The starting design is a 117-residue nanobody modelled against a DUF4435 domain-containing protein from Pseudomonadota.

Target: MLLVEGQDDAHSIIALCEAHDLADGLFSFFVCDSVSKALAKLDFLISDAEPRTAVGIVVDADEAGTAARWDAIRSKPEIRRHYSLPPAPDAEGTIVPGTDVLPALGVWLMPDNVNPGMLEDFLLHLAPPDGIAAARDTVAGVRGQPWAPFRDVHHSKAVIHTWLAWQDEPGKPLGQSITSHALRPHTPIALSFTDWLKRLFNA

Starting nanobody: QVQLAESGGGLVQPGGSLRLSCSASGGWFSLYAMGWYRQAPGKQRELVASIAAFKPDKTNYADSVKGRFTISRDNVEKRVYLEMNNLKPEDTAVYYCNAKKGDDSYWGQGTQVTVSS

In silico complex, binder last:
């Protein structure tokens, strides 16, 4: 089972899995709606009577960064009790082996296990750097205008949707944009992410 | 696109039980909200039960079947089920499996359920 924060995470991850020929049924999603709920669901799945070979979690590092998010994960009672997580996340995605009674545990901190940010920062790596730079300049150019009221926390969302507005069939959802290759699924970060999924779920 | 195949229909006496199954192929099953619809002769197709794509505990039922029917899904085997208990003559219809992804809707060919003495 793979725990994610939102439906955009699930749709984007599925589109990448399709592009990289991962078998459907390799794992199931659970959309948790928040980081707090994702960690609570993880503790439940670790202690659940139903056996699982692997459990993964994908959450944003956010502005506080990967070190703070990693420490929050490592400090969870069931995780601390049953697993020996490394002192820092693996840049290629973390996998801690399971036992006869415990699942293998996978952690991916969006965007890249190293830098602060969110899903949209991961997705910006799937577009040409010059196109993204132009989108960033455009967003910066309208910031503060009364007709551009997007909040600072939504900056990366504003950038990626500006880039997508310039693509064929503007306004496609993020998952469909990966499928159409407006967001390119075979970039190094996307390959690293799906390799982590394959290693975690034994593809 | 996703392809759907229903099974488990048949003739049953009032008060009896049936279990419908729908198998899915040709897509990521986890993407689809799944549902069962039914259509009696001369009537419009109506929703019987639905189950969410990413929250399999989020179910919805028509008032006429609440407490008698149960929808469930198996994302590993790519199946959705309808457990029908305490069947009544008014449950007689063709039952259709449905899968939804965004605005797209996909249908099976249907399975006949007949509740008769």
């Amino acid at each position: 089972m793979l725990l994610v924060e939102g439906q955009d995470d699930a749709h984007s991850i599925i589109a990448l899995c399709e592009a990289h020929d991962l078998a459907d049924g390799l794992f199931s999603f659970f959309v948790c709606d928040s980081v707090s709920k994702a960690l609570a669901k993880l503790d439940f799945l670790i202690s659940d009577a139903e056996p699982r070979t692997a459990v993964g979690i994908v959450v944003d590092a956010d502005e506080a960064g990967t070190a703070a998010r990693w420490d929050a994960i490592r400090s969870k009672p069931e995780i601390r009790r049953h697993y020996s997580l490394p002192p820092a996340p693996d840049a290629e995605g973390t996998i801690v082996p399971g036992t006869d009674v415990l699942p293998a545990l996978g952690v991916w901190l969006m965007p890249d296990n190293v830098n602060p940010g969110m899903l949209e920062d991961f997705l910006l790596h799937l577009a040409p750097p010059d196109g993204i730079a132009a989108a960033r300049d455009t967003v910066a150019g309208v910031r503060g205008q009364p007709w551009a009221p997007f909040r600072d926390v939504h900056h990366s969302k504003a950038v990626i949707h500006t880039w997508l507005a310039w693509q064929d069939e503007p306004g496609k959802p993020l998952g469909q944009s990966i499928t159409s290759h407006a967001l390119r699924p075979h970039t190094p970060i996307a390959l690293s992410f799906t390799d982590w999924l394959k290693r975690l779920f034994n593809a | 696109q996703v392809q759907l195949a229903e099974s488990g229909g048949g003739l049953v006496q009032p008060g009896g039980s049936l279990r419908l199954s729908c198998s899915a192929s040709g897509g990521w099953f986890s993407l689809y909200a799944m549902g069962w619809y039914r259509q009696a002769p001369g009537k419009q197709r109506e929703l019987v039960a639905s189950i969410a794509a990413f929250k399999p505990d989020k179910t919805n039922y028509a008032d006429s079947v609440k407490g008698r029917f149960t929808i469930s899904r198996d994302n590993v085997e790519k199946r959705v089920y309808l457990e029908m208990n305490n069947l009544k003559p008014e449950d007689t219809a063709v039952y259709y499996c449905n899968a939804k992804k965004g605005d797209d809707s996909y249908w099976g060919q249907g399975t006949q359920v007949t509740v008769s003495s």

Numbering is sequential along each chain, with no antibody scheme. In binder CDR1, Trp28 lies against target Ile14, Cys17, Glu18, Ala23 and Asp24, and Leu31 also meets Ile14. In CDR2, Phe54 covers target Gln7, Ala10, His11, Ile14, Phe29 and Val31, while Lys55 forms a salt bridge with target Asp33. Framework Lys78 pairs with target Asp24.

All structures and effects described here are computed, not measured. Each step swaps binder residues in the reference, the best design so far, and is compared with it.

## Step 1: Positions 29, 30 and 31

With p.Phe29Leu, p.Ser30Lys and p.Leu31Phe in CDR1, the nanobody is predicted to bind more weakly. Binder Phe29 and Ser30 only graze the target in the reference, while Leu31 rests on target Ile14. The variant cannot be placed reliably, so its contacts offer no explanation.

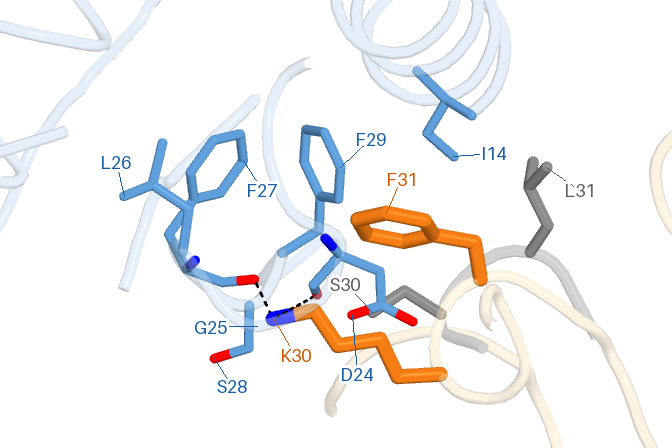
Swaps p.Leu31Phe and p.Ser30Lys near target Ile14 and Asp24 to Phe29, with old side chains gray, new ones orange and target residues blue. Only one of the repeated predictions is pictured each time, with dashes for its possible hydrogen bonds; some don't hold up in repeat predictions, and the text doesn't count them.

## Step 2: Positions 28 and 31

Combining p.Trp28Phe and p.Leu31Phe leaves predicted binding essentially unchanged, and neither is kept. The pose shifts: the smaller ring at 28 leaves target Ile14 and Cys17, while binder Phe31 reaches target Ile14, Phe27 and Phe29. Binder Lys101 gains a salt bridge with target Glu18. Gains and losses may cancel.

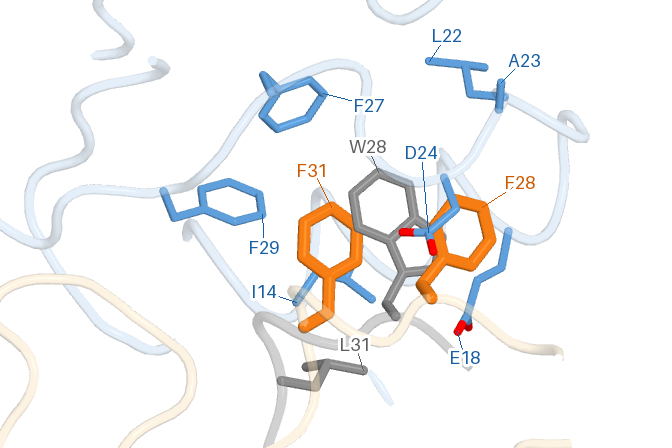
Swaps p.Trp28Phe and p.Leu31Phe with target Ile14, Glu18, Asp24, Phe27 and Phe29.

## Step 3: Positions 27 and 54

The pair p.Gly27Ser and p.Phe54Ile is computed to be unfavorable. No dependable pose emerges. Isoleucine may cover the broad patch around target Ala10, Ile14 and Val31 less well than a flat ring, but the serine could also contribute.

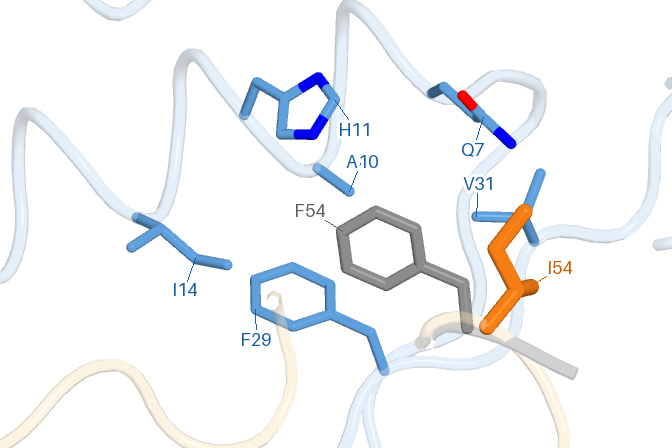
Swap p.Phe54Ile, overlaid on the reference pose, with target Gln7, Ala10, His11, Ile14, Phe29 and Val31.

## Step 4: Position 100

Predicted binding is about the same after p.Lys100Glu in CDR3. Neither side chain makes lasting contact with the target, and the swap is not retained.

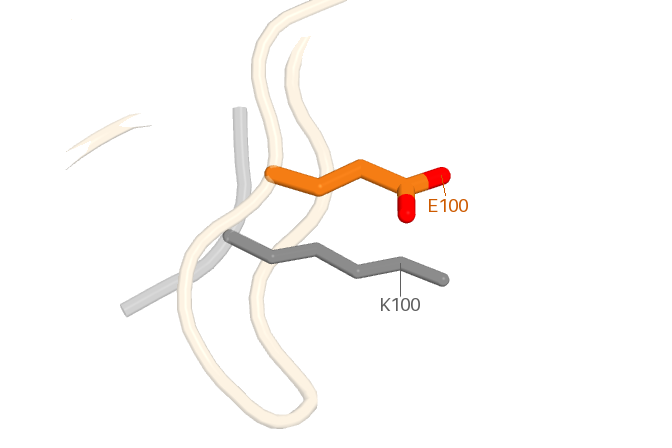
Swap p.Lys100Glu, with no target residue near enough to draw.

## Step 5: Positions 28 and 31

Together, p.Trp28Phe and p.Leu31Ile are expected to reduce affinity. Both original residues touch target Ile14, and the variant's placement is uncertain. It differs from the step 2 design only at 31, suggesting that phenylalanine there accompanies the smaller ring at 28 better than isoleucine does.

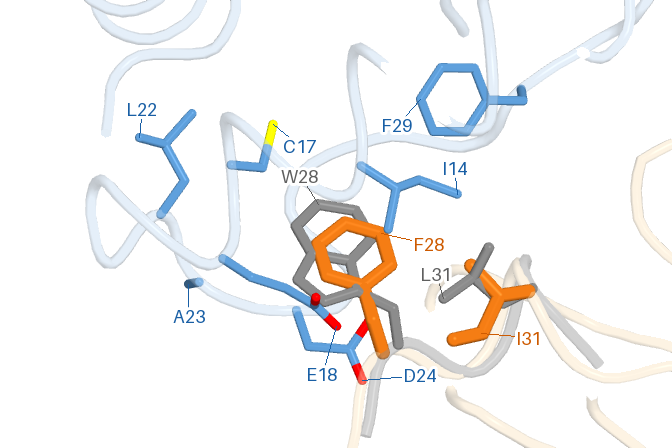
Swaps p.Trp28Phe and p.Leu31Ile with target Ile14, Cys17, Glu18 and Asp24.

## Step 6: Position 29

The swap p.Phe29Arg has little effect on predicted binding. The original ring only brushes target Asp24, and without a trustworthy pose, any pairing with arginine is unknown. The starting design remains the reference.

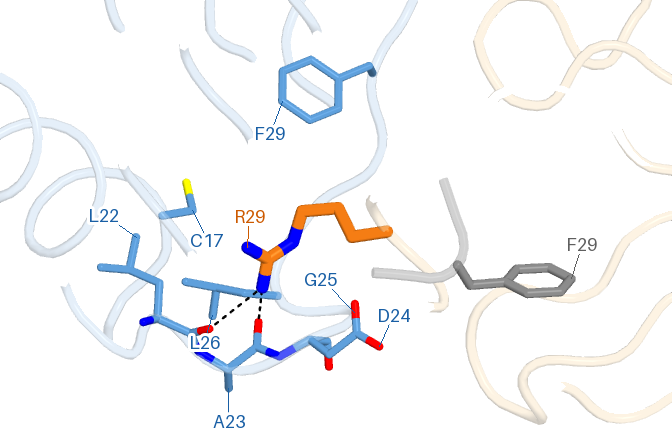
Swap p.Phe29Arg near target Ala23, Asp24 and Gly25.

## Step 7: Positions 30, 55 and 101

A variant carrying p.Ser30Asp, p.Lys55Tyr and p.Lys101Glu is predicted to bind more tightly and becomes the reference. Where serine scarcely reached the target, binder Asp30 rests against target Phe29 and hydrogen-bonds to its backbone. Binder Tyr55 trades the lysine's salt bridge for hydrogen bonds to target Gln7 and Asp33, still touching Val31. Binder Glu101 makes no persistent contact. The new hydrogen bonds plausibly help, though no swap is isolated.

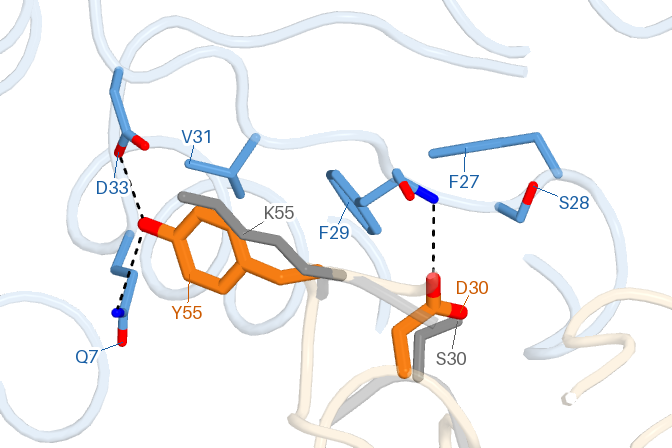
Swaps p.Lys55Tyr and p.Ser30Asp with target Gln7, Phe29, Val31 and Asp33.

## Step 8: Positions 27 and 28

Predicted binding is sharply reduced by p.Gly27Trp with p.Trp28Leu. In the reference, the backbone of binder Gly27 hydrogen-bonds to target Asp24, and Trp28 spans a surface from target Ile14 to Phe29. The variant has no reliable pose. Leucine may be too small for that surface, or tryptophan at 27 may disturb the loop.

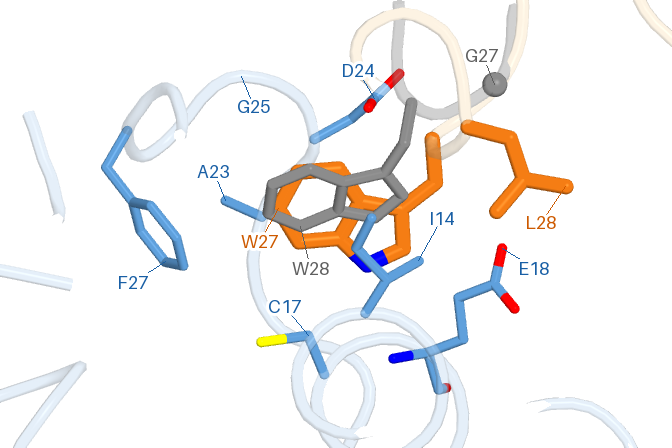
Swaps p.Trp28Leu and p.Gly27Trp with target Ile14, Cys17, Glu18, Asp24 and Phe27.

## Step 9: Position 100

On the current reference, p.Lys100Glu is computed to be favorable and is carried forward. The position still has no stable target contact, so contacts explain neither the gain nor the difference from step 4.

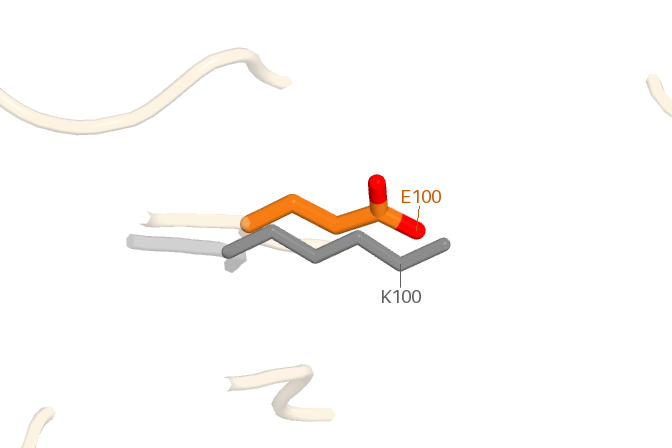
Swap p.Lys100Glu, with no target residue within drawing range.

## Step 10: Positions 27 and 29

Predicted binding is greatly improved by p.Gly27Arg with p.Phe29Leu, and both enter the reference. Binder Arg27 replaces the backbone hydrogen bond to target Asp24 with a salt bridge to Glu18, and binder Trp28 picks up target Ala23. Binder residue 29 has no sustained contact before or after. The salt bridge is the most visible change, but the credit cannot be divided.

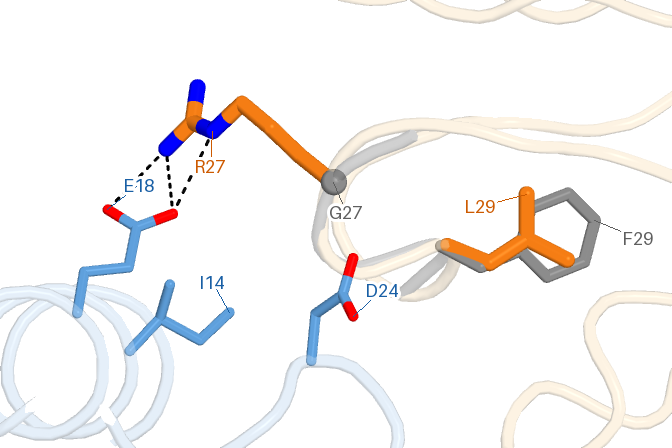
Swaps p.Gly27Arg and p.Phe29Leu with target Ile14, Glu18 and Asp24.

## Step 11: Positions 28 and 55

With p.Trp28Phe and p.Tyr55Asp, the nanobody is much less likely to bind, by the model. The smaller ring loses target Ala23, Gly25 and Phe27. Binder Asp55 touches target Phe30 but gives up the hydrogen bonds to Gln7 and Asp33, whose negative charge may repel it. Binder Lys58 also loses its salt bridge to target Asp33, and a new one between binder Asp57 and target Lys41 apparently fails to compensate.

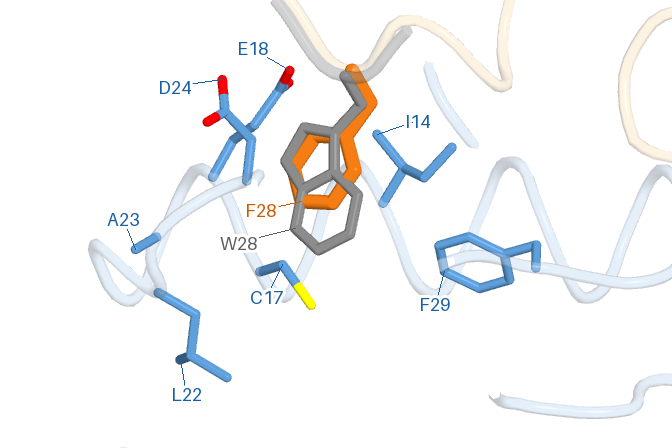
Swap p.Trp28Phe with target Ile14, Cys17, Ala23, Asp24 and Phe29.

## Step 12: Position 27

After p.Arg27Lys, predicted binding is roughly level, and arginine stays. The lysine lies against target Asp24 instead of bridging to Glu18, which suggests that this salt bridge is dispensable.

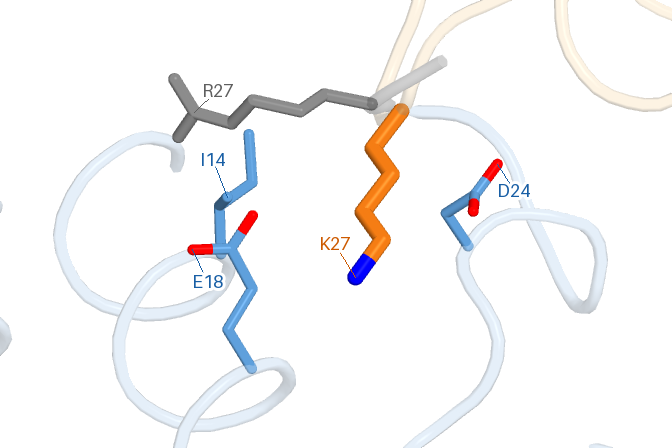
Swap p.Arg27Lys with target Ile14, Glu18 and Asp24.

## Step 13: Positions 54, 55 and 57

The CDR2 swaps p.Phe54Tyr, p.Tyr55Glu and p.Asp57Leu are expected to reduce affinity substantially. The pose moves. Binder Tyr54 hydrogen-bonds to target His11 but loses Gln7 and the backbone bond to Val31. Binder Glu55 bonds through its backbone to target Phe29 and Val31, abandoning Gln7 and Asp33, while Leu57 leaves target Phe30. Binder Asp30 and Lys58 also lose their partners. An acid at 55 is again suspect, though never tested alone.

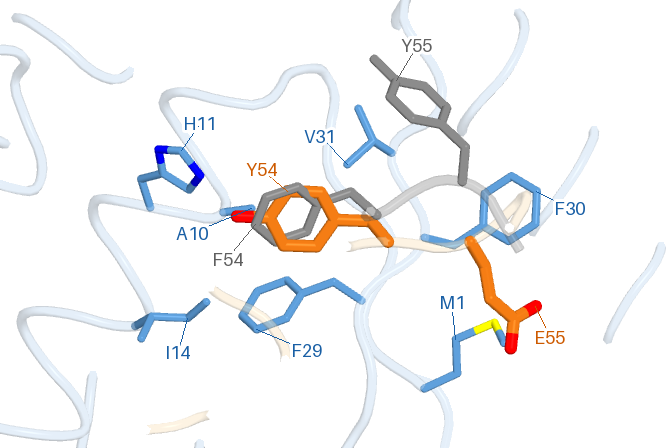
Swaps p.Phe54Tyr and p.Tyr55Glu with target Ala10, His11, Ile14, Phe29, Phe30 and Val31.

## Step 14: Positions 27 and 55

The combination of p.Arg27Gly and p.Tyr55Arg is predicted to bind more tightly and becomes the reference. Binder Gly27 drops the bridge to target Glu18 and recovers its backbone bond to Asp24. Binder Arg55 gives up the tyrosine's contacts with target Gln7 and Val31, lies along Phe30 and takes over the Asp33 salt bridge from binder Lys58. Arginine's long, charged side chain seems suited to neighboring aromatic and acidic residues, although its effect is not separated from the glycine's.

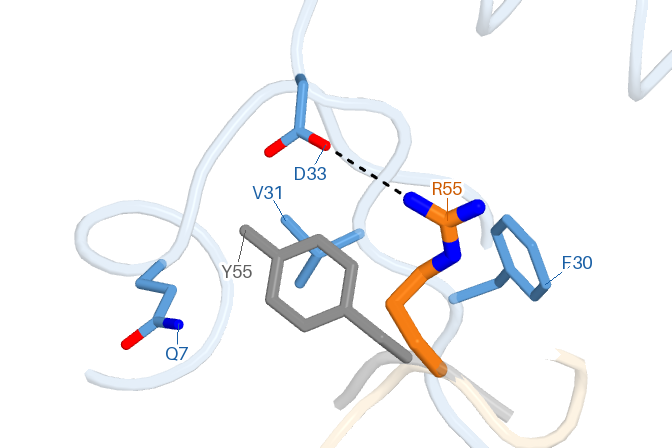
Swap p.Tyr55Arg with target Gln7, Phe30, Val31 and Asp33.

## Step 15: Positions 27 and 30

Introducing p.Gly27Ala and p.Asp30Ser is computed to be strongly unfavorable. Binder Ala27 only skims target Asp24, and Ser30 stays against target Phe29 without bonding to its backbone. Losing both hydrogen bonds probably outweighs the contacts that binder Trp28 gains with target Glu18 and Ala23.

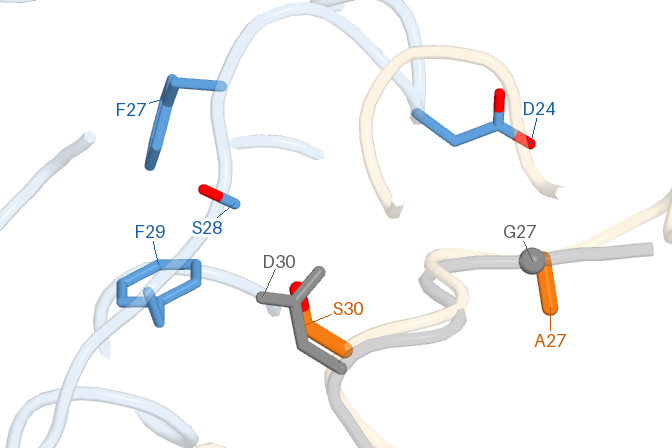
Swaps p.Asp30Ser and p.Gly27Ala with target Asp24, Phe27, Ser28 and Phe29.

## The resulting design

The step 14 design is the best overall, with a confidently modelled interface and much stronger predicted binding than the start. It carries p.Phe29Leu, p.Ser30Asp, p.Lys55Arg, p.Lys100Glu and p.Lys101Glu.

Final nanobody: QVQLAESGGGLVQPGGSLRLSCSASGGWLDLYAMGWYRQAPGKQRELVASIAAFRPDKTNYADSVKGRFTISRDNVEKRVYLEMNNLKPEDTAVYYCNAEEGDDSYWGQGTQVTVSS

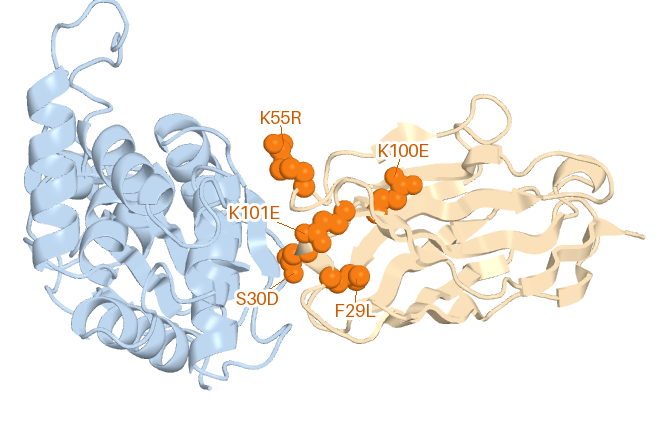
The final complex, with the target pale blue, the binder pale orange and side chains that differ from the start as orange spheres.

## What the target wants

The predictions favor two aromatic anchors meeting at target Ile14, supported by binder Leu31. Binder Trp28 extends toward target Cys17, Asp24, Phe27 and Phe29, while binder Phe54 covers the helix from Gln7 to Ile14 and strand residues Phe29 and Val31.

Around these, they favor polar partners: binder Asp30 for the target Phe29 backbone, arginine or tyrosine at 55 for target Asp33, and binder Gly27 and Lys78 for target Asp24. Arginine and lysine are also tolerated at 27. Binder Leu29, Glu100 and Glu101 accompany predicted gains that contacts do not explain.

The predictions argue against shrinking Trp28, replacing Phe54, placing an acid at 55 or losing the hydrogen bonds at 27 and 30 together. These cautions all rest on combined swaps, so each individual cost remains uncertain.